Reshaping a minibinder against redox-active disulfide protein 2

The target was redox-active disulfide protein 2, a small bacterial protein. Its binding site comprised a short helix, the loop after it and the area around a nearby strand.

Target sequence: MGTGCSNCQKLEENVIAAVEEAKLDLAIKYVEDMAEIASYGVMSTPALLLDDKVLSYGKVLSKEDIIKILKENL

Starting minibinder, 83 residues: SNFGGVEVDPEIVKQAEPIVKELLEEIKKELPDVPEEDLQEFYRLGIIGYNYNIKKKGLPPEKARERVRMMAKNFKEEYKARN

Predicted complex (target, then binder):
């Protein structure tokens, strides 16, 4: 279930893989609503957030980059 | 007014417009090559996001304004990174 954006789907796949590999106790939420996306201050998708903090936008991070950035911000 | 099918509170829109317009003027000065369609999208999303933060998330107005300023910062950074 995505917006049909292939880059958004790729980022989601990488996030899932990263959380599973690093065994992080995190819930993953895929946000499609443009009003909710805008509320975080994001205009460029895909974007990676941890709670309310924008970690990345407008690019598809690799699984390894996601593991690193999540661990740095937990 | 209807922002692309997203319901917004007219009173909250009035609060947001001066902030969003001020940020648009800064963007135009810093990045004169930004297409008008992208500026119009910033305006629309800035108001939509502010409204969502107030009405749906219940954030204080100063926090909601901070989020709009962050959107402007992200917008400018993305366009500066392009060549």
């Amino acid at each position: 279930m995505g917006t049909g954006c292939s880059n958004c789907q790729k980022l989601e796949e990488n996030v899932i893989a990263a959380v599973e590999e690093a065994k992080l106790d995190l819930a993953i939420k895929y946000v499609e609503d443009m009003a909710e996306i805008a509320s975080y201050g994001v205009m460029s998708t895909p974007a990676l957030l941890l709670d309310d903090k924008v970690l990345s936008y407008g690019k598809v991070l690799s699984k390894e980059d996601i593991i690193k950035i999540l661990k740095e911000n937990l | 007014s209807n922002f692309g099918g997203v319901e917004v509170d007219p009173e909250i829109v009035k609060q947001a417009e001066p902030i969003v317009k001020e940020l648009l003027e800064e963007i135009k000065k810093e990045l004169p090559d930004v297409p008008e369609e992208d500026l119009q999208e910033f305006y629309r999303l800035g108001i939509i996001g502010y409204n969502y933060n107030i009405k749906k998330k219940g954030l204080p107005p100063e926090k909601a304004r901070e989020r709009v300023r962050m959107m402007a910062k992200n917008f400018k950074e993305e366009y500066k990174a392009r060549n």

The binder's second helix lay against the target helix, M34 to Y40, while its third helix covered the target loop, G41 to S44, and reached target D52 and Y57. A script chose substitutions, and each design was compared with its parent, the best design up to that point. All structures and binding changes described here were predicted by computation, and none was observed in an experiment.

1. M71L/E78D left predicted affinity essentially unchanged. Both substitutions shortened side chains on the binder's third helix. Leucine kept methionine's packing against target G41 and M43 but no longer reached A38, while aspartate kept the hydrogen bond to target S44 and gave up contact with Y57. The trimming seemed to be tolerated, and the starting design remained the parent.

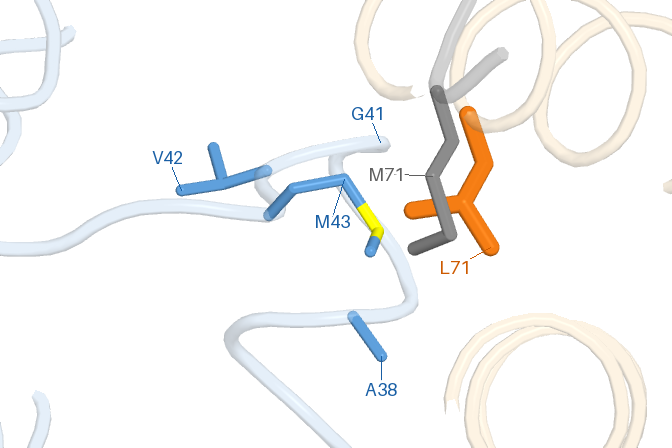
M71L beside target A38, G41, V42 and M43, with the old side chain in gray, the new one in orange and target residues in blue. In every panel, a dashed line is a polar contact in that particular model; some don't hold up in repeat predictions, and the text doesn't count them.

2. E41L/L45W/Y52L was predicted to bind more weakly. On the parent's second helix, E41 touched target M43, L45 lay against target M34, A38 and M43, and Y52 covered target A35, E36 and S39. The new design could not be placed reliably, so its contacts were unknown. Tryptophan may have been too bulky, or leucine too small to replace the tyrosine ring.

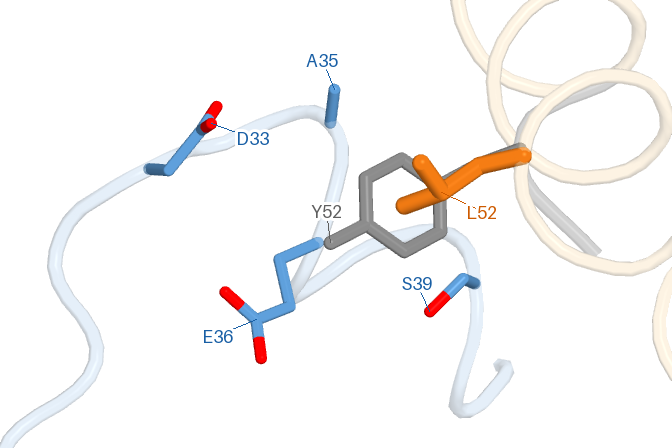
Y52L with target D33, A35, E36 and S39.

3. With N53H/M71F/E77M, the modelled interaction got weaker. Binder N53 had hydrogen-bonded to the backbone of target S39, M71 had rested on target A38, G41 and M43, and E77 had only grazed target Y57. No dependable arrangement emerged for the new complex. Rigid rings at binder positions 53 and 71 may have fitted poorly so near the target backbone.

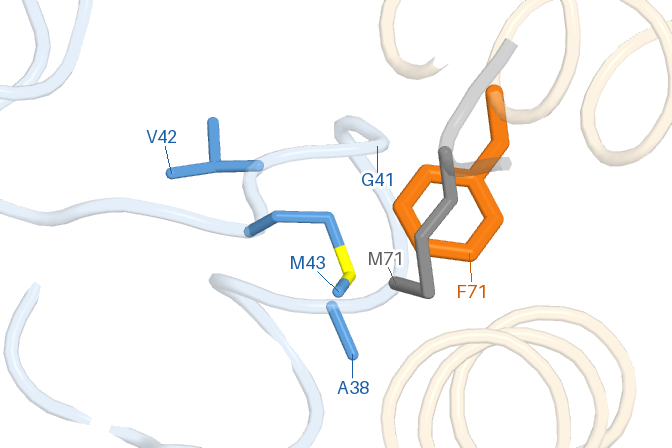
M71F next to target A38, G41, V42 and M43.

4. Predicted affinity fell with L45G/Y52H/M70T. Glycine removed the side chain that had met target M34, A38 and M43, and it also tends to loosen helices. Histidine offered the target helix a smaller ring, while threonine replaced a methionine that only brushed target Y40 and G41. Lost packing was a plausible cause, though the new binding geometry was uncertain.

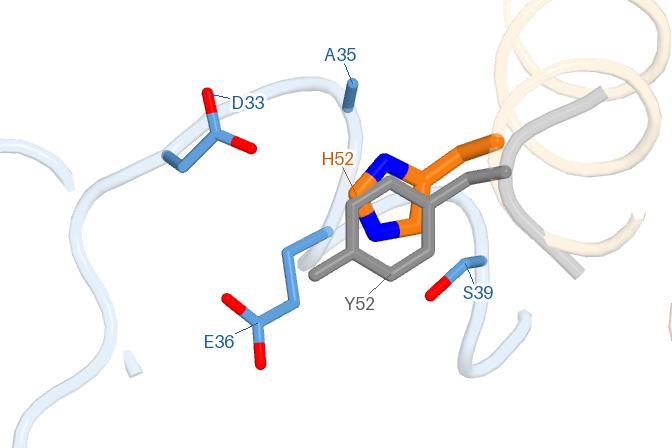
Y52H alongside target D33, A35, E36 and S39.

5. I48K/Y52F/N53M was predicted to destabilize the complex. Lysine put a charge where binder I48 had made nonpolar contact with target A35, phenylalanine dropped the tyrosine hydroxyl, and methionine lacked the amide that had bonded to the backbone of target S39. Any of these could have hurt, and there was no trustworthy model of the complex to distinguish them.

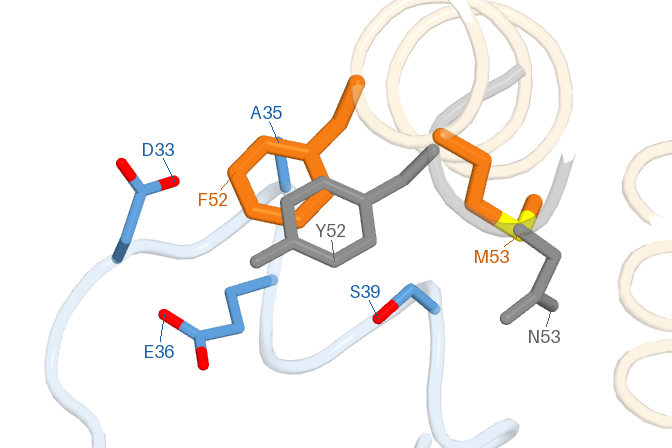
Y52F and N53M with target D33, A35, E36 and S39.

6. K57R/E77N made little difference to predicted affinity. Binder K57, on the second helix, had hydrogen-bonded to target S39. Arginine kept that bond and also bonded to and lay against target Y40. Binder position 77 only skimmed target Y57 before and after. The added contacts brought no clear benefit, and the parent was kept.

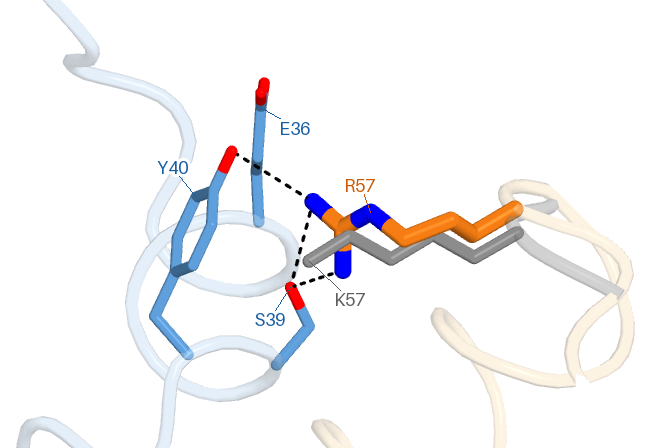
K57R near target E36, S39 and Y40.

7. The modelled interaction weakened with L45A/N53H/R67M. Alanine cut back the side chain facing target M34, A38 and M43, and histidine replaced a hydrogen-bond partner of target S39. Methionine could supply neither binder R67's salt bridge to target D52 nor its bond to the S39 backbone. These were likely costs, but the binder's position was too uncertain to confirm them.

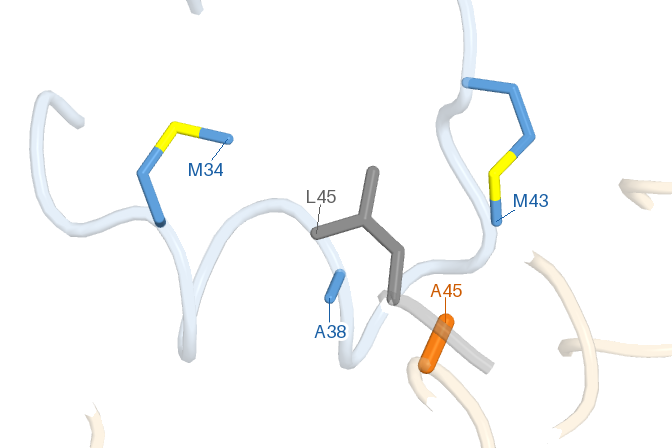
L45A with target M34, A38 and M43.

8. I27L/K57R was predicted to bind about as tightly as the parent. Position 27, on the binder's first helix, made no lasting contact with the target as either residue. Arginine again kept lysine's hydrogen bond to target S39 and added bonding and packing with Y40, again to little effect. The starting design stayed in place.

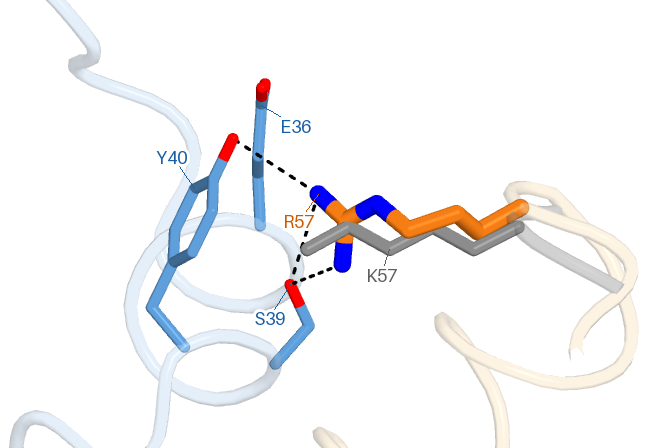
K57R beside target E36, S39 and Y40.

9. K57R/M71L/E78D was predicted to bind far more tightly and became the parent. R57 traded lysine's bond to target S39 for packing against Y40, L71 exchanged target A38 for V42 while keeping G41 and M43, and D78 held target S44 but left Y57. Binder R67 now packed against target Y40 and bonded to the backbones of Y40 and D52. Meanwhile, binder F42 lost target M43, and binder N74 lost its bond to target G41. All three substitutions had appeared in neutral designs (1, 6 and 8), so the gain seemed to depend on combining them, perhaps because together they let the third helix settle differently.

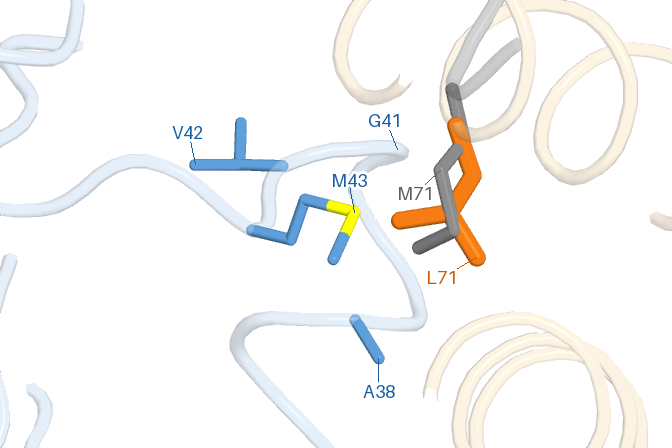
M71L with target A38, G41, V42 and M43.

10. Predicted affinity fell sharply with Y52Q/L71F/F75L. In the parent, binder Y52 lay along the target helix and now also hydrogen-bonded to target E36, L71 covered target G41 to M43, and F75 pressed against target M43. The design had no reliable docked structure. Losing the tyrosine ring may have hurt, and swapping leucine and phenylalanine preserved hydrophobic character without necessarily preserving shape.

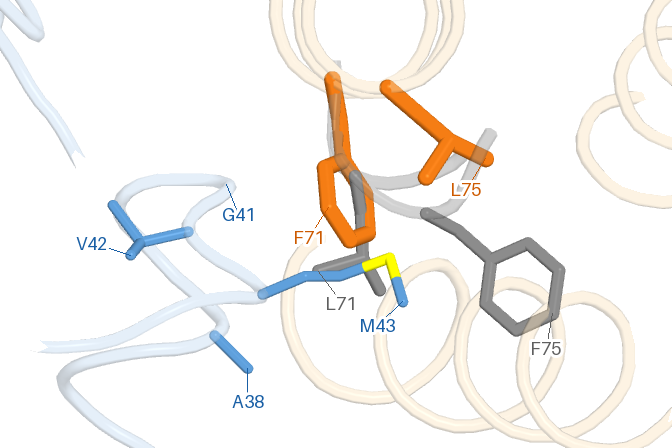
L71F and F75L near target A38, G41, V42 and M43.

11. With N53A/E77N, the modelled interaction got stronger, and both substitutions were carried forward. Alanine gave up asparagine's bond to the backbone of target S39 and made only glancing contact there, but binder R57 took up a bond to that backbone. Binder M70 gained packing against target G41, and L71 against target A38. N77 kept the hydrogen bond that E77 made to target Y57 in this parent. The smaller residue at binder position 53 may have made room for its neighbours, although it was never tested alone.

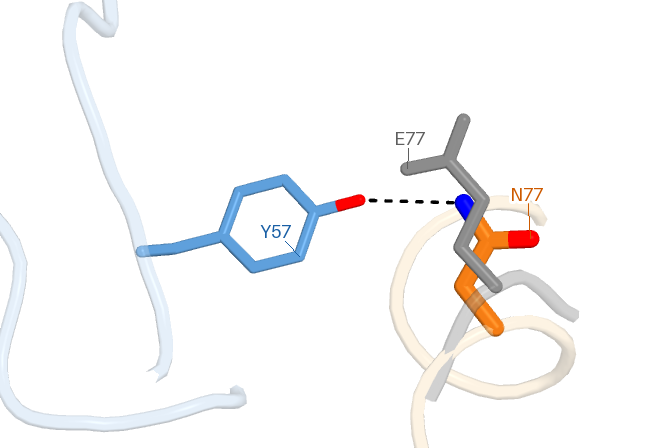
E77N beside target Y57.

12. I48V/R57W was predicted to destabilize the complex severely. Valine still touched target A35, as isoleucine had. Tryptophan lay against target E36 and Y40 and bonded to S39, in place of arginine's bond to the S39 backbone. Binder R67 shifted from the backbones of target Y40 and D52 to that of S39, and M70 lost target G41. The bulky ring may have disturbed these neighbours, though a cost from valine could not be excluded.

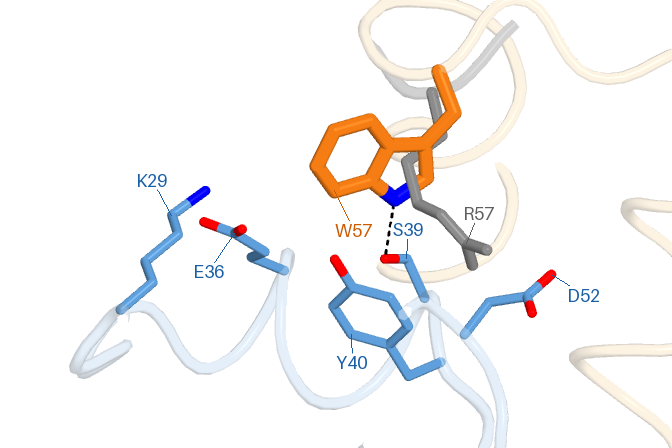
R57W among target K29, E36, S39, Y40 and D52.

13. Y52R/N74T was predicted to bind much more weakly. Binder Y52 had covered target A35, E36 and S39. N74 had nestled against target V42, M43 and Y57, bonding to the M43 and S44 backbones and to the S44 side chain. Threonine is shorter, lacks an amide and probably could not reproduce that network, while arginine is a poor mimic of an aromatic ring. The new interface could not be modelled with confidence.

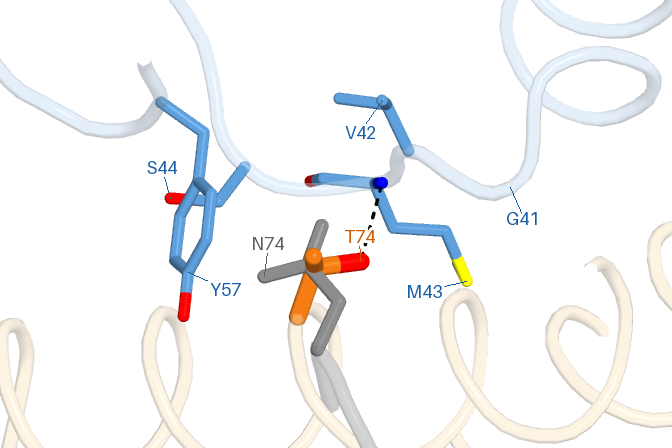
N74T with target G41, V42, M43, S44 and Y57.

14. Y52S/N77G brought a large fall in predicted affinity. Serine touched target A35 and bonded to its backbone, but lost tyrosine's contacts with E36 and S39. Glycine lost the bond to target Y57. Binder N74 also exchanged its bonds to target M43 and S44 for one to the G41 backbone. With contacts disrupted on both binder helices, neither substitution could take all the blame.

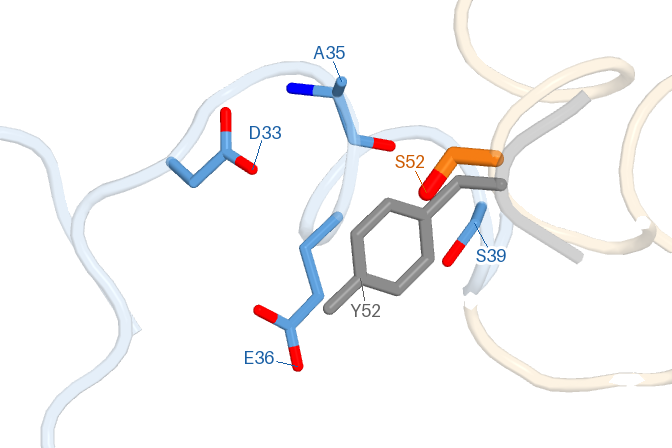
Y52S next to target D33, A35, E36 and S39.

15. The modelled interaction got far weaker with R57H/M70L/Y79F. Histidine still met target S39 and Y40 but lacked arginine's backbone bond, leucine kept methionine's contact with target G41, and binder position 79 stayed out of steady contact. As in design 12, binder R67 moved from the backbones of target Y40 and D52 to that of S39. Binder N74 also traded the backbone of target M43 for that of G41. The repeated shift suggested that binder R57 helped to keep R67 in place.

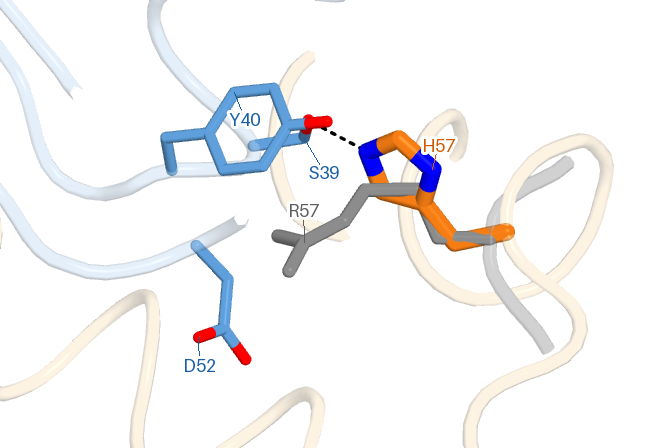
R57H alongside target S39, Y40 and D52.

16. I27L/K73D was predicted to stabilize the complex and became the parent. Binder position 27 still had no persistent target contact, and position 73, on the third helix, went from none to a faint brush with target Y57. The contacts did not explain the gain. An effect of the charge reversal, or on the binder's own fold, was possible but untested.

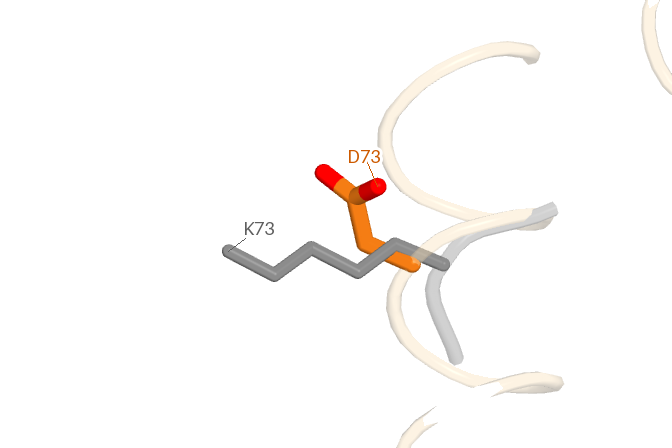
K73D, with no target residue close enough to be drawn.

17. With R57L/N74Q/F75P, predicted affinity fell steeply. Leucine could not make arginine's side-chain bond to the backbone of target S39, and glutamine lengthened the residue that had bonded to target M43 and S44. Proline removed a ring from beside target M43 and may have distorted the binder's third helix. Without a credible bound structure, these remained inferences.

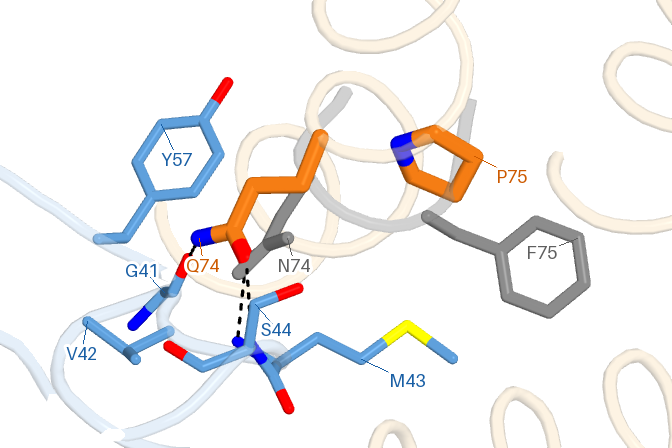
N74Q and F75P with target G41, V42, M43, S44 and Y57.

Design 16 was the best overall. It carried I27L/N53A/K57R/M71L/K73D/E77N/E78D, had a confidently modelled interface and was predicted to bind far more tightly than the starting design.

Final sequence: SNFGGVEVDPEIVKQAEPIVKELLEELKKELPDVPEEDLQEFYRLGIIGYNYAIKKRGLPPEKARERVRMLADNFKNDYKARN

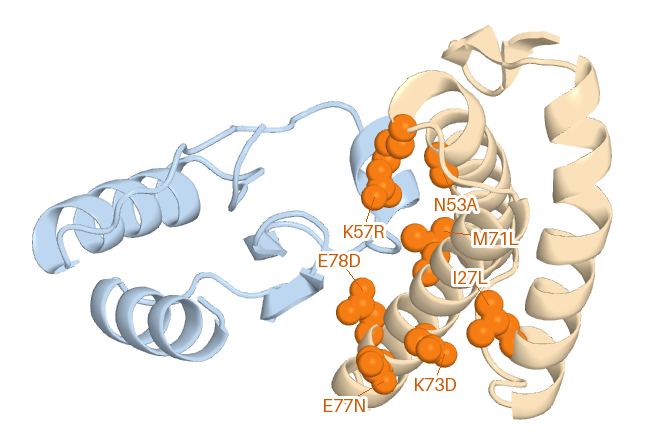
The whole final complex, with the target in pale blue, the binder in pale orange and side chains that differ from the start as orange spheres.

For this target, the predictions favored a closely fitted hydrophobic patch around target M43, supplied by binder L45, L71 and F75. Binder I48 extended the packing to target A35, and M70 to target G41. Along the target helix, they favored tyrosine at binder position 52, with its ring across target A35, E36 and S39 and a hydrogen bond to E36. Alanine was enough at binder position 53 once R57 could bond to the target S39 backbone.

Around that patch, the favored polar side chains often engaged the target's backbone. Binder R57 and R67 both lay against target Y40, with R67 bonding to the backbones of target Y40 and D52 and forming a salt bridge with D52. Short polar residues suited the loop and strand: binder N74 bonded to target M43 and S44, D78 to target S44, and N77 to target Y57. Binder R57, L71 and D78 were favored as a set.

The predictions disfavored designs that replaced binder L45, Y52, R67, N74 or F75, put aromatic rings at binder positions 53, 57 or 71, or introduced glycine or proline into the contacting helices. Those substitutions always came with others, so each is a caution and not an isolated effect. Overall, the predictions favored preserving the packing around target M43 and judging each new side chain by what happened to its neighbours' contacts as well as its own.